# Reworking a minibinder against an Arthrobacter SGNH/GDSL hydrolase

This site on an Arthrobacter SGNH/GDSL hydrolase family protein posed a problem of mixed chemistry. Exposed leucines and valines lay among loops bearing both acidic and basic side chains, so a binder had to cover greasy surface without stranding the charges around it. Every structure and binding outcome here came from computation, with nothing measured.

Target sequence: MKRAAAGAMPPLPRLPLGLLLAGTLLAGCSTGPAVDGGTPSAASSAAKDISAPDADADAAAADTGERLAALLGNTGGPADVVLLGDSFAAGEGAGSYQPVDGVADSLCHRSAAGLLSAPGNSTVIHNAACSRARISALGSAQQMQGHGNAGVPAQLDQLRGVRPDLVLLYIGGNDAGFAELLQACIVEDTSCAGDAVLRQATKQTLRDLRAPLTQLYTELGAWGAPVLVLPYPRLFDAAQNPGQDACGRLTPEELSFGLDITDALNSTIEQSVAAAGLPNVRYVDALEDSFAGRGACSADPLVVTARLGPLLNAAASVSAAQEVLHPTEEGYRVLTGDLLQWMEDHPS

Starting binder, 92 residues: MDLEEALERFKEIARELRREEDRDSAFRALDEIRDVLRDFAEDNPEFREEVEPVLRYLDRMEERLENGRIDSEDVIAVLVLLILILRKYIRR

Predicted structure:
């Protein structure tokens, strides 16, 4: 097996220092004690088994491995699935974080309960993703607190000897500085939705990402395995869902800005996949609405929200703020179900 | 110090730390956050039960910052979280 030669790609120039904040922040709405809905009643765009009770969610998780094996044609042994990229691939927000490169409390937050997590022997998950990862982290070491001067090894180097049957990729959000942009709106009291200068600067940043994203997709495609490039889900509902008081932590302008930049990043990713033009590298035209009705401002969110409770827990990790605005464990199960449905509808 | 003043102080601390993201600035920001929370709780005793655990959380953050386990990015994260939480109380 030969690894795709990501190491021949020069790293992108560093974006401004503020991009180190991407992927760790922003509050959803919290209205005092979190209102956990008793049963998950809001389905994603598909009315499937995912609307069933939590016991059925465990059965659906077990079913994930069987569906994936069928999709990949691995009737004679376990499928090997690689997760590459940032916090959304790592499983930030799902808990069950594993050691990384011998660091027990790594801020990579590489979760056993993230995307495509399934019990049993039918699928082997090789999670090389790490929170805060930029495009460069796939081919170069990533500086990360607690990992010393050597940092976290390049994600592709961690996968030497792996022959993937499927590669899932989440990348670009940290390079775009998404969390920092929304933080700036909150901290600076700017009207981000109405700020034409900020919107133009954001568009320029996203245009500048096209070439490095296209180059990355070209290099991953040389690996020969199917590569699914994943869009970031919309983390917020439109202002009419739920009531404005439940979402009073974010203004309508902040919500609109967050949705607009998410859509713009996903459009840039889609265009860059198309520019690479490789049949084994495909943009997943789904998942953007997987959290509809259950966003950060909803009564029963699939997104980790800003609450005091996690900070007040004496056992809480000092990295609990890093999980905010990432999927919950249930959020990853919903994304997984929608991804599997997309794959079944789009066989390759 | 009332809710609006505490909110503005947290925003000022966050703005400064975003401009100077070095380690010394992160320690200063933690000190300033604790000062704001103590001043706030002194004038608003009904929030003392919420503030005390947050002060302990900040003490754990400072220990991790000393040991190189977190950086200024994590301090900014907590600032933004605190800002958004305070905005809930002000909007009520």
């Amino acid at each position: 097996m030969k690894r795709a030669a990501a190491g021949a790609m020069p790293p992108l120039p560093r974006l401004p220092l503020g991009l180190l904040l991407a992927g760790t922040l922003l509050a959803g709405c919290s209205t005092g004690p979190a209102v956990d809905g008793g049963t998950p009643s809001a389905a994603s765009s598909a009315a499937k088994d995912i609307s069933a009770p939590d016991a059925d969610a465990d059965a659906a998780a077990a079913d994930t491995g069987e569906r994936l094996a069928a999709l990949l044609g691995n009737t004679g042994g376990p499928a090997d699935v690689v997760l590459l990229g940032d916090s959304f691939a790592a499983g930030e927000g799902a808990g069950s974080y594993q050691p990384v490169d011998g660091v027990a409390d790594s801020l990579c937050h590489r979760s056993a309960a993230g995307l495509l997590s399934a019990p049993g022997n039918s699928t082997v998950i090789h999670n090389a993703a790490c929170s805060r990862a930029r495009i460069s982290a796939l081919g170069s070491a990533q500086q990360m607190q607690g990992h010393g001067n050597a940092g976290v090894p390049a994600q592709l180097d961690q996968l030497r000897g792996v022959r993937p049957d499927l590669v899932l990729l989440y990348i670009g959000g940290n390079d775009a500085g998404f969390a920092e942009l929304l933080q700036a709106c909150i901290v600076e009291d700017t009207s981000c939705a109405g700020d034409a200068v900020l919107r133009q600067a954001t568009k320029q940043t996203l245009r500048d990402l096209r070439a490095p994203l296209t180059q990355l997709y070209t290099e991953l495609g040389a690996w020969g395995a199917p590569v699914l490039v994943l869009p970031y889900p919309r983390l917020f509902d439109a202002a009419q869902n739920p009531g404005q008081d439940a979402c009073g932590r974010l203004t309508p302008e902040e919500l609109s800005f967050g949705l607009d930049i998410t859509d713009a990043l996903n459009s840039t990713i889609e265009q860059s996949v198309a520019a690479a033009g490789l049949p084994n590298v495909r943009y997943v035209d789904a998942l953007e609405d997987s959290f509809a009705g259950r966003g950060a401002c909803s009564a029963d969110p699939l997104v980790v929200t800003a609450r005091l409770g996690p900070l007040l827990n004496a056992a809480a990790s000092v990295s609990a703020a890093q999980e905010v605005l990432h999927p919950t464990e249930e959020g990853y199960r919903v994304l997984t179900g929608d991804l599997l449905q997309w794959m079944e509808d789009h066989p390759s | 110090m009332d809710l609006e003043e505490a909110l503005e102080r947290f925003k000022e601390i966050a703005r400064e730390l975003r401009r100077e993201e070095d380690r010394d600035s992160a320690f200063r920001a933690l000190d300033e956050i604790r000062d704001v929370l103590r001043d706030f709780a002194e004038d608003n005793p009904e929030f003392r039960e919420e503030v005390e655990p947050v002060l302990r959380y900040l003490d754990r953050m400072e220990e991790r910052l000393e040991n190189g386990r977190i950086d200024s990015e994590d301090v900014i994260a907590v600032l933004v979280l605190l800002i958004l939480i305070l905005r809930k109380y002000i909007r009520r």

The binder approached with three helices. Helix 1 lay against target V187 to D189, helix 3 against target L308 to V318, and helix 4 across target I186, A306 and R249. The loop joining helices 3 and 4 reached target D105, Q145 and G146. A script chose the swaps, making each variant from the parent, the best design up to that point.

## R69Q/I70V/L84P/I85L

R69Q/I70V/L84P/I85L was predicted to be severely damaging. In the binder's loop, R69 had formed a salt bridge with target D105, while I70 made only glancing contact. On helix 4, L84 had rested on target I186, and I85 on target R307 and L308. The variant had no reliable pose, so its contacts could not be read. Proline in a helix and the loss of a positive charge were both plausible causes, and the starting design remained the parent.

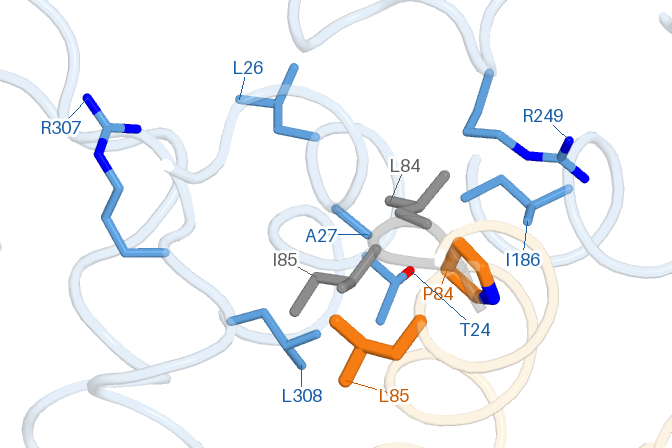
L84P/I85L near target I186, R307 and L308, with old side chains in gray, new ones in orange and target residues in blue. The close-ups each come from a single predicted structure, whose polar contacts are dashed; a bond that most other predictions lack is treated as absent in the text.

## G68D

The loop swap G68D was predicted to be advantageous. Glycine and aspartate made the same backbone-to-backbone hydrogen bond with target G146, so the contacts did not explain the gain. Aspartate is less flexible than glycine yet suits many turns, and it may have steadied the loop. This variant became the parent.

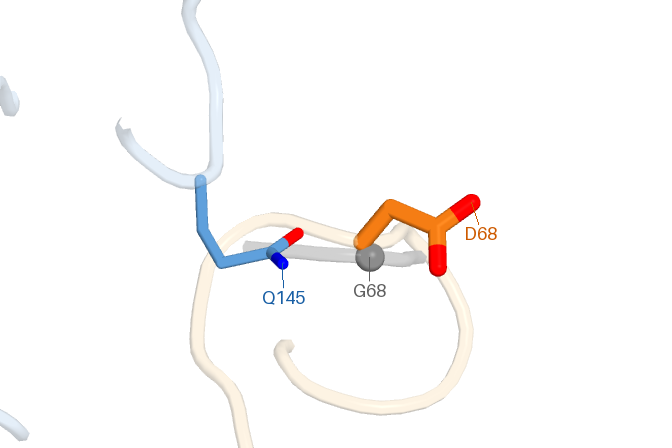
G68D beside target Q145.

## R18H/Y57F/E73L/L81Q

Together, R18H/Y57F/E73L/L81Q were predicted to be very damaging. On helix 3, F57 still touched target L311 but lacked the hydroxyl with which tyrosine could bond to the backbone of target V318. On helix 4, L73 gave up the salt bridge to target R132, and polar Q81 only brushed the target A306 and L311 that leucine had covered. H18, on helix 1, lost target A184. The binder shifted, shedding further helix 3 contacts, and no single swap could be blamed.

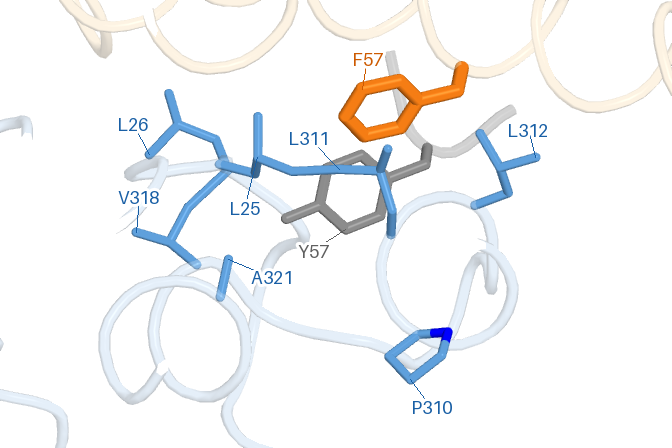
Y57F near target L311, L312 and V318.

## I70V/D74N/A77E/R92Q

The prediction for I70V/D74N/A77E/R92Q was advantageous. On helix 4, A77 had scarcely reached target A321, whereas the longer E77 lay against both A321 and Q322. Elsewhere contact thinned: V70 loosened from target L107, and neutral N74 lost the salt bridge to target R132. Position 92 had no lasting contact in either form. The added reach at 77 was an appealing explanation, though it was not isolated. All four swaps passed into the new parent.

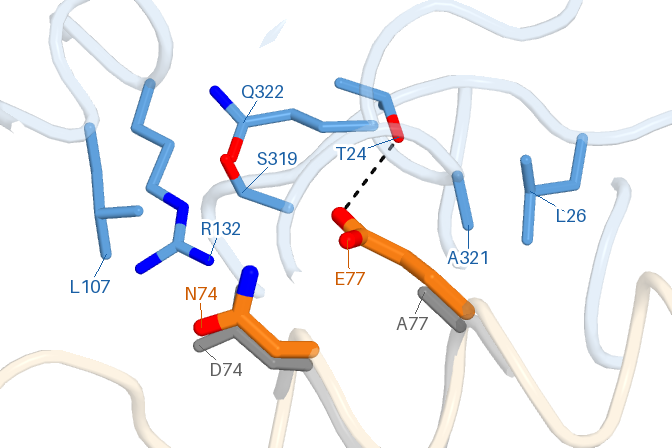
A77E and D74N among target R132, S319, A321 and Q322.

## D71E

D71E, a slight lengthening of a loop side chain, was predicted to be damaging. Glutamate kept the salt bridge to target R132 and the contact with target Q145, and also reached target L107. Other contacts appeared, including a hydrogen bond from binder D68 to target Q145, while binder R60 came off target V318. These changes gave no clear reason for the decline, and aspartate stayed.

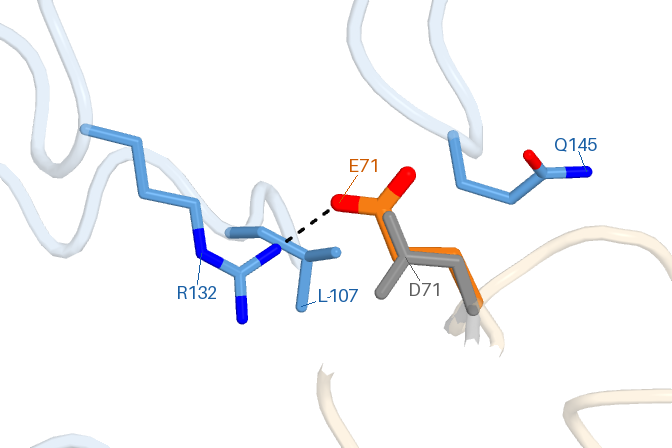
D71E with target L107, R132 and Q145.

## R60I/D68T/R69H/N74A

Heavy damage was predicted for R60I/D68T/R69H/N74A. On helix 3, R60 had donated hydrogen bonds to the backbone of target N313 and A316; isoleucine could not, and kept only its contact with target V318. T68 touched target G146 without the backbone bond. H69 lost both target D105 and its own bond to G146, settling on target Q143. A74, like N74, was peripheral. The pose moved, probably because several polar anchors went at once.

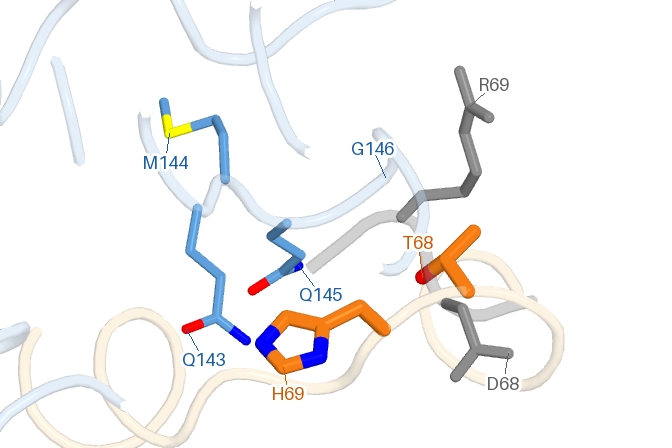
R69H and D68T near target Q143 to G146, with the old binder laid onto the new pose.

## R18I

R18I was predicted to be tolerated. Arginine on helix 1 had leaned on target A184, while isoleucine merely grazed target L20 and V187. That contact apparently contributed little, and with nothing gained the parent stood.

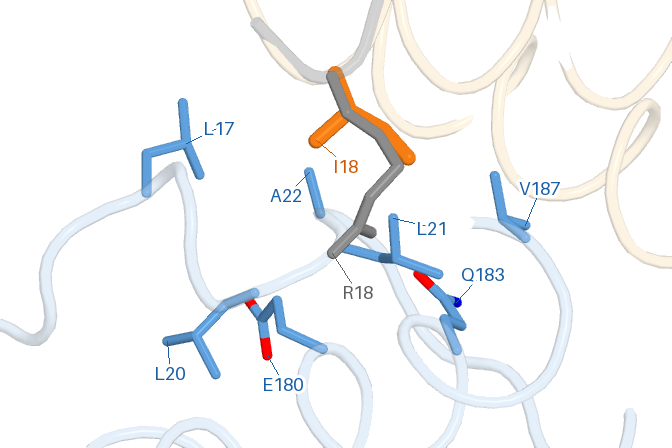
R18I near target L20, Q183 and V187.

## L81M

With L81M, the predicted effect was neutral. Methionine on helix 4 covered target A306 and L311 as leucine had, and extended to target A321. This nonpolar patch seemed to accept either hydrophobic shape, and leucine was retained.

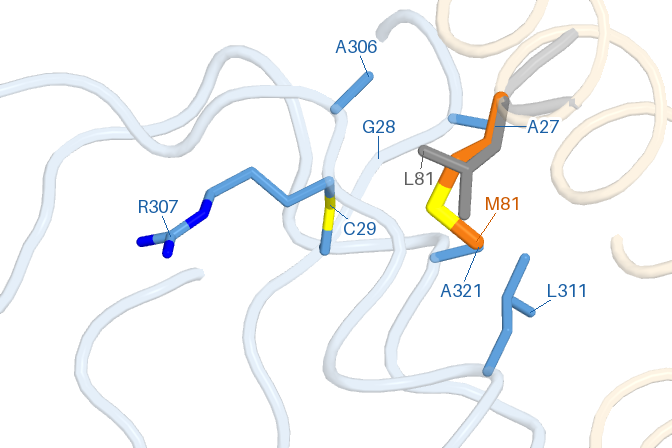
L81M against target A306, L311 and A321.

## E77G

Removing a helix 4 side chain through E77G was predicted to be damaging. Glycine lost target Q322 and hardly met target A321. New contacts from binder N74 to target R132 and binder I83 to target I186 did not compensate. The result suggested that a side chain was useful here, although glycine may also have weakened the helix. E77 stayed.

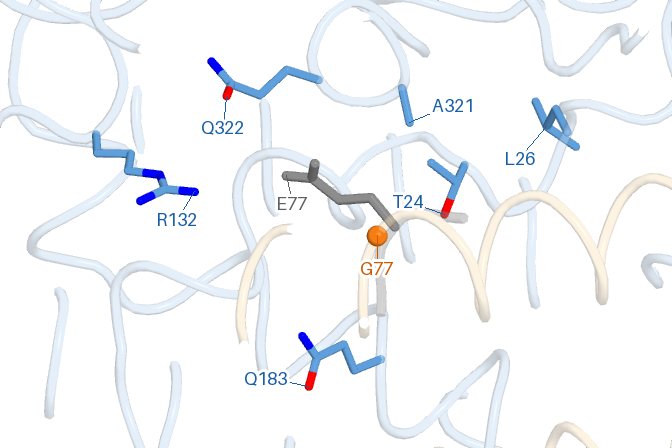
E77G facing target A321 and Q322.

## E73Q

E73Q came out as tolerated in the prediction. Glutamine gave up the salt bridge with target R132 but still lay against that arginine and also touched target G23. The charge seemed dispensable, perhaps because binder D71 also paired with R132 in the parent, which was kept.

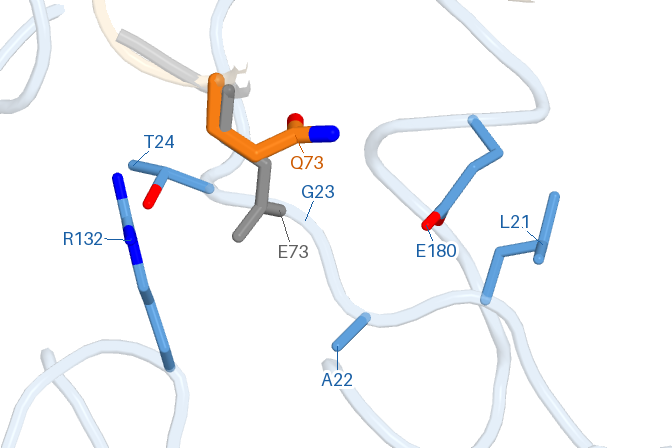
E73Q near target G23 and R132.

## E21D/E73Y/E77D/R87H

The combination E21D/E73Y/E77D/R87H was predicted to be tolerated. Binder position 21, in a loop, had no persistent contact before or after. On helix 4, Y73 lay on target R132 without a salt bridge, and D77 kept target A321 but lost Q322. H87 stayed against target R249, giving up arginine's bond to that backbone and its salt bridge with target E254. Those polar contacts looked expendable in this combination, but no swap was carried forward.

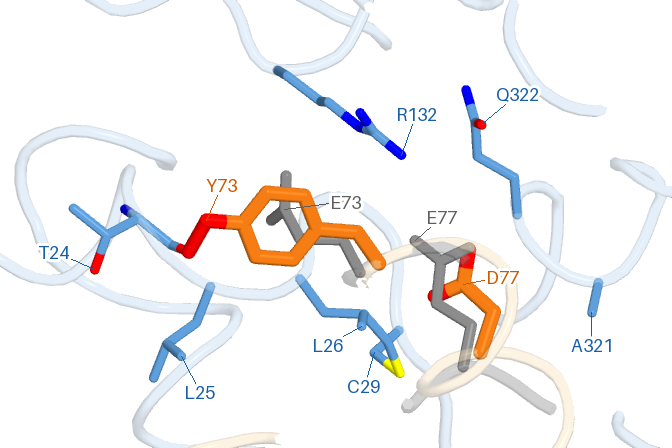
E73Y and E77D near target R132, A321 and Q322.

## D68T

On its own, D68T was predicted to be strongly damaging. Threonine rested on target Q145 and lost the backbone bond to target G146. Next door, binder R69 lost its salt bridge with target D105, and helix 4 contacts with target Q322 and R249 also went, despite some gains on helix 3. A side chain branched at the beta carbon may have resisted a turn that glycine and aspartate could both adopt. D68 remained.

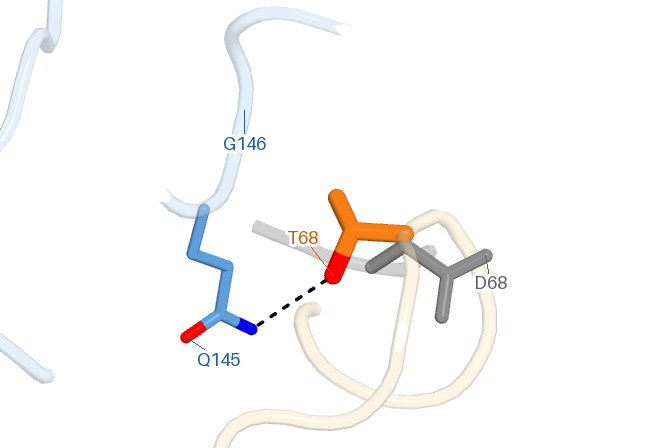
D68T beside target Q145 and G146.

## R69Y

For R69Y, the predicted damage was large. Arginine in the loop had paired with target D105 and hydrogen-bonded to the backbone of target G146. Tyrosine did neither, lying on target Q143 and M144 instead. The binder shifted, and its R15 and R60 lost their bonds to the backbone of target V187 and A316. The long, positive arginine therefore seemed to help position the whole binder, and it was kept.

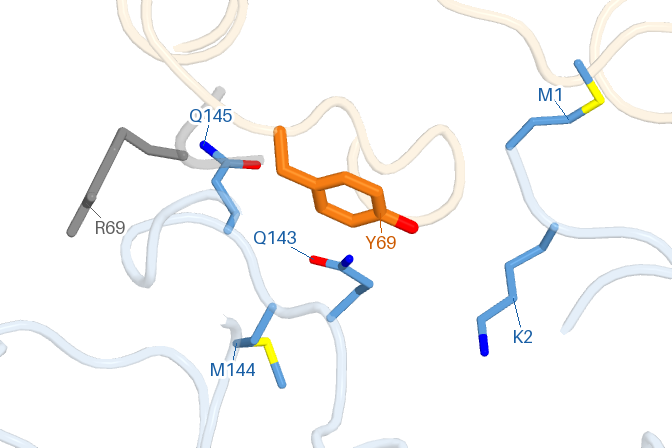
R69Y near target Q143, M144 and Q145, with the old binder laid onto the new pose.

## K11M/R60W/D68N/E77F

K11M/R60W/D68N/E77F was predicted to be highly damaging. M11 on helix 1 exchanged a salt bridge with target D189 for contact with target V187. W60 still touched target V318 but lost the backbone bonds to target N313 and A316. N68 no longer held target G146, and F77 left target A321 and Q322 for G28. In the altered pose, binder Y57 also lost its bond to target V318. The swaps' separate effects could not be told apart, and the parent stood.

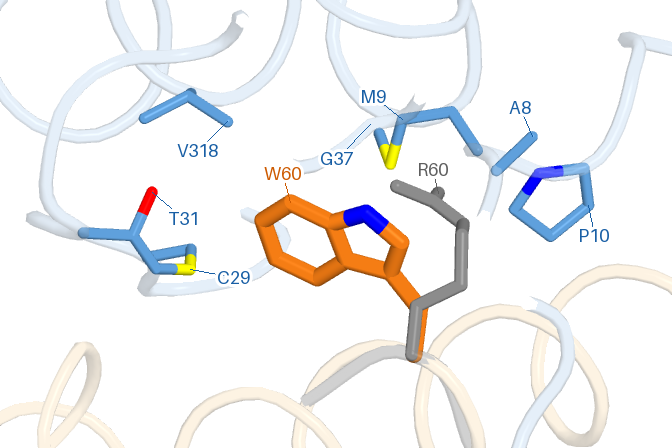
R60W near target T31 and V318, with the old binder laid onto the new pose.

## K11M

Taken alone, K11M was predicted to be tolerated. Methionine again traded target D189 for V187, and binder E8 no longer sat near the like charge of D189. Nonpolar contact and reduced repulsion may have offset the lost salt bridge. This made K11M an unlikely sole cause of the previous result, though it was not adopted.

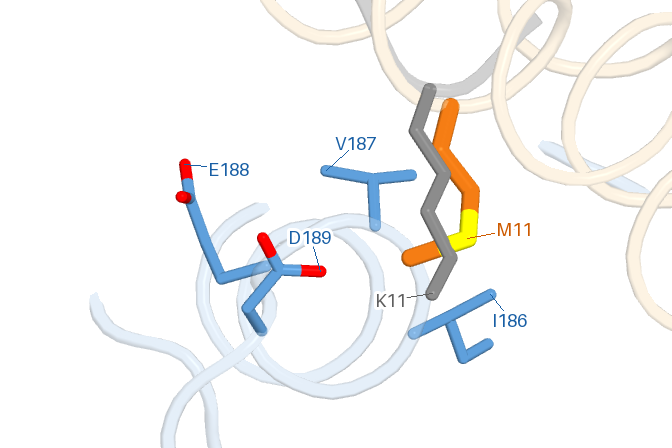
K11M beside target V187 and D189.

## R91K

Near the end of helix 4, R91K was predicted to be neutral. Arginine had touched target G248; lysine moved to target R249, while binder K88 moved from R249 to G248. The two basic residues simply exchanged partners, and the parent was unchanged.

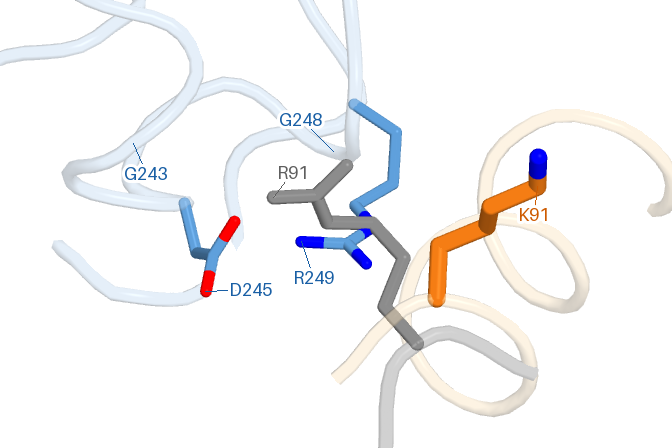
R91K near target G248 and R249.

## The design carrying G68D/I70V/D74N/A77E/R92Q

The best design combined G68D with I70V/D74N/A77E/R92Q. It was predicted to bind far better than the start, with a confidently modelled interface.

Final sequence: MDLEEALERFKEIARELRREEDRDSAFRALDEIRDVLRDFAEDNPEFREEVEPVLRYLDRMEERLENDRVDSENVIEVLVLLILILRKYIRQ

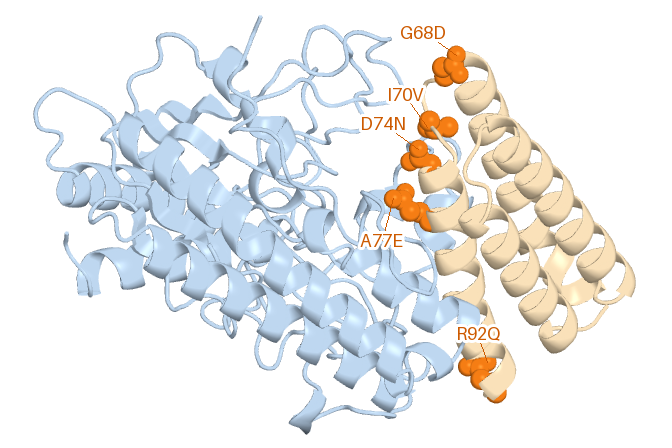
The final complex, with the target in pale blue, the binder in pale orange and side chains that differ from the start as orange spheres.

## What the target wants from a binder

The clearest predicted preferences lay in the loop between helices 3 and 4. They favored aspartate at binder position 68, with its backbone bonded to target G146, arginine at 69 to meet target D105, and aspartate over glutamate at 71 beside target R132. On helix 4, they favored an acidic side chain at 77 against target A321, and leucine or methionine at 81 over target A306 and L311.

The modelled interface also relied on binder L84 and I85 covering target I186 and L308, and on Y57 and R60 bonding to the target backbone between N313 and V318. These were changed only in groups, so the case for hydrophobes at 84 and 85 and hydrogen-bond donors at 57 and 60 was less direct. Binder positions 11, 18, 73 and 91 accepted substitutes, as did 87 in combination.

The predictions argued against threonine at 68, tyrosine at 69 and glycine at 77, and suggested caution over proline within helix 4 or a polar residue at 81. Above all, they favored preserving the loop's hold on target D105 and G146.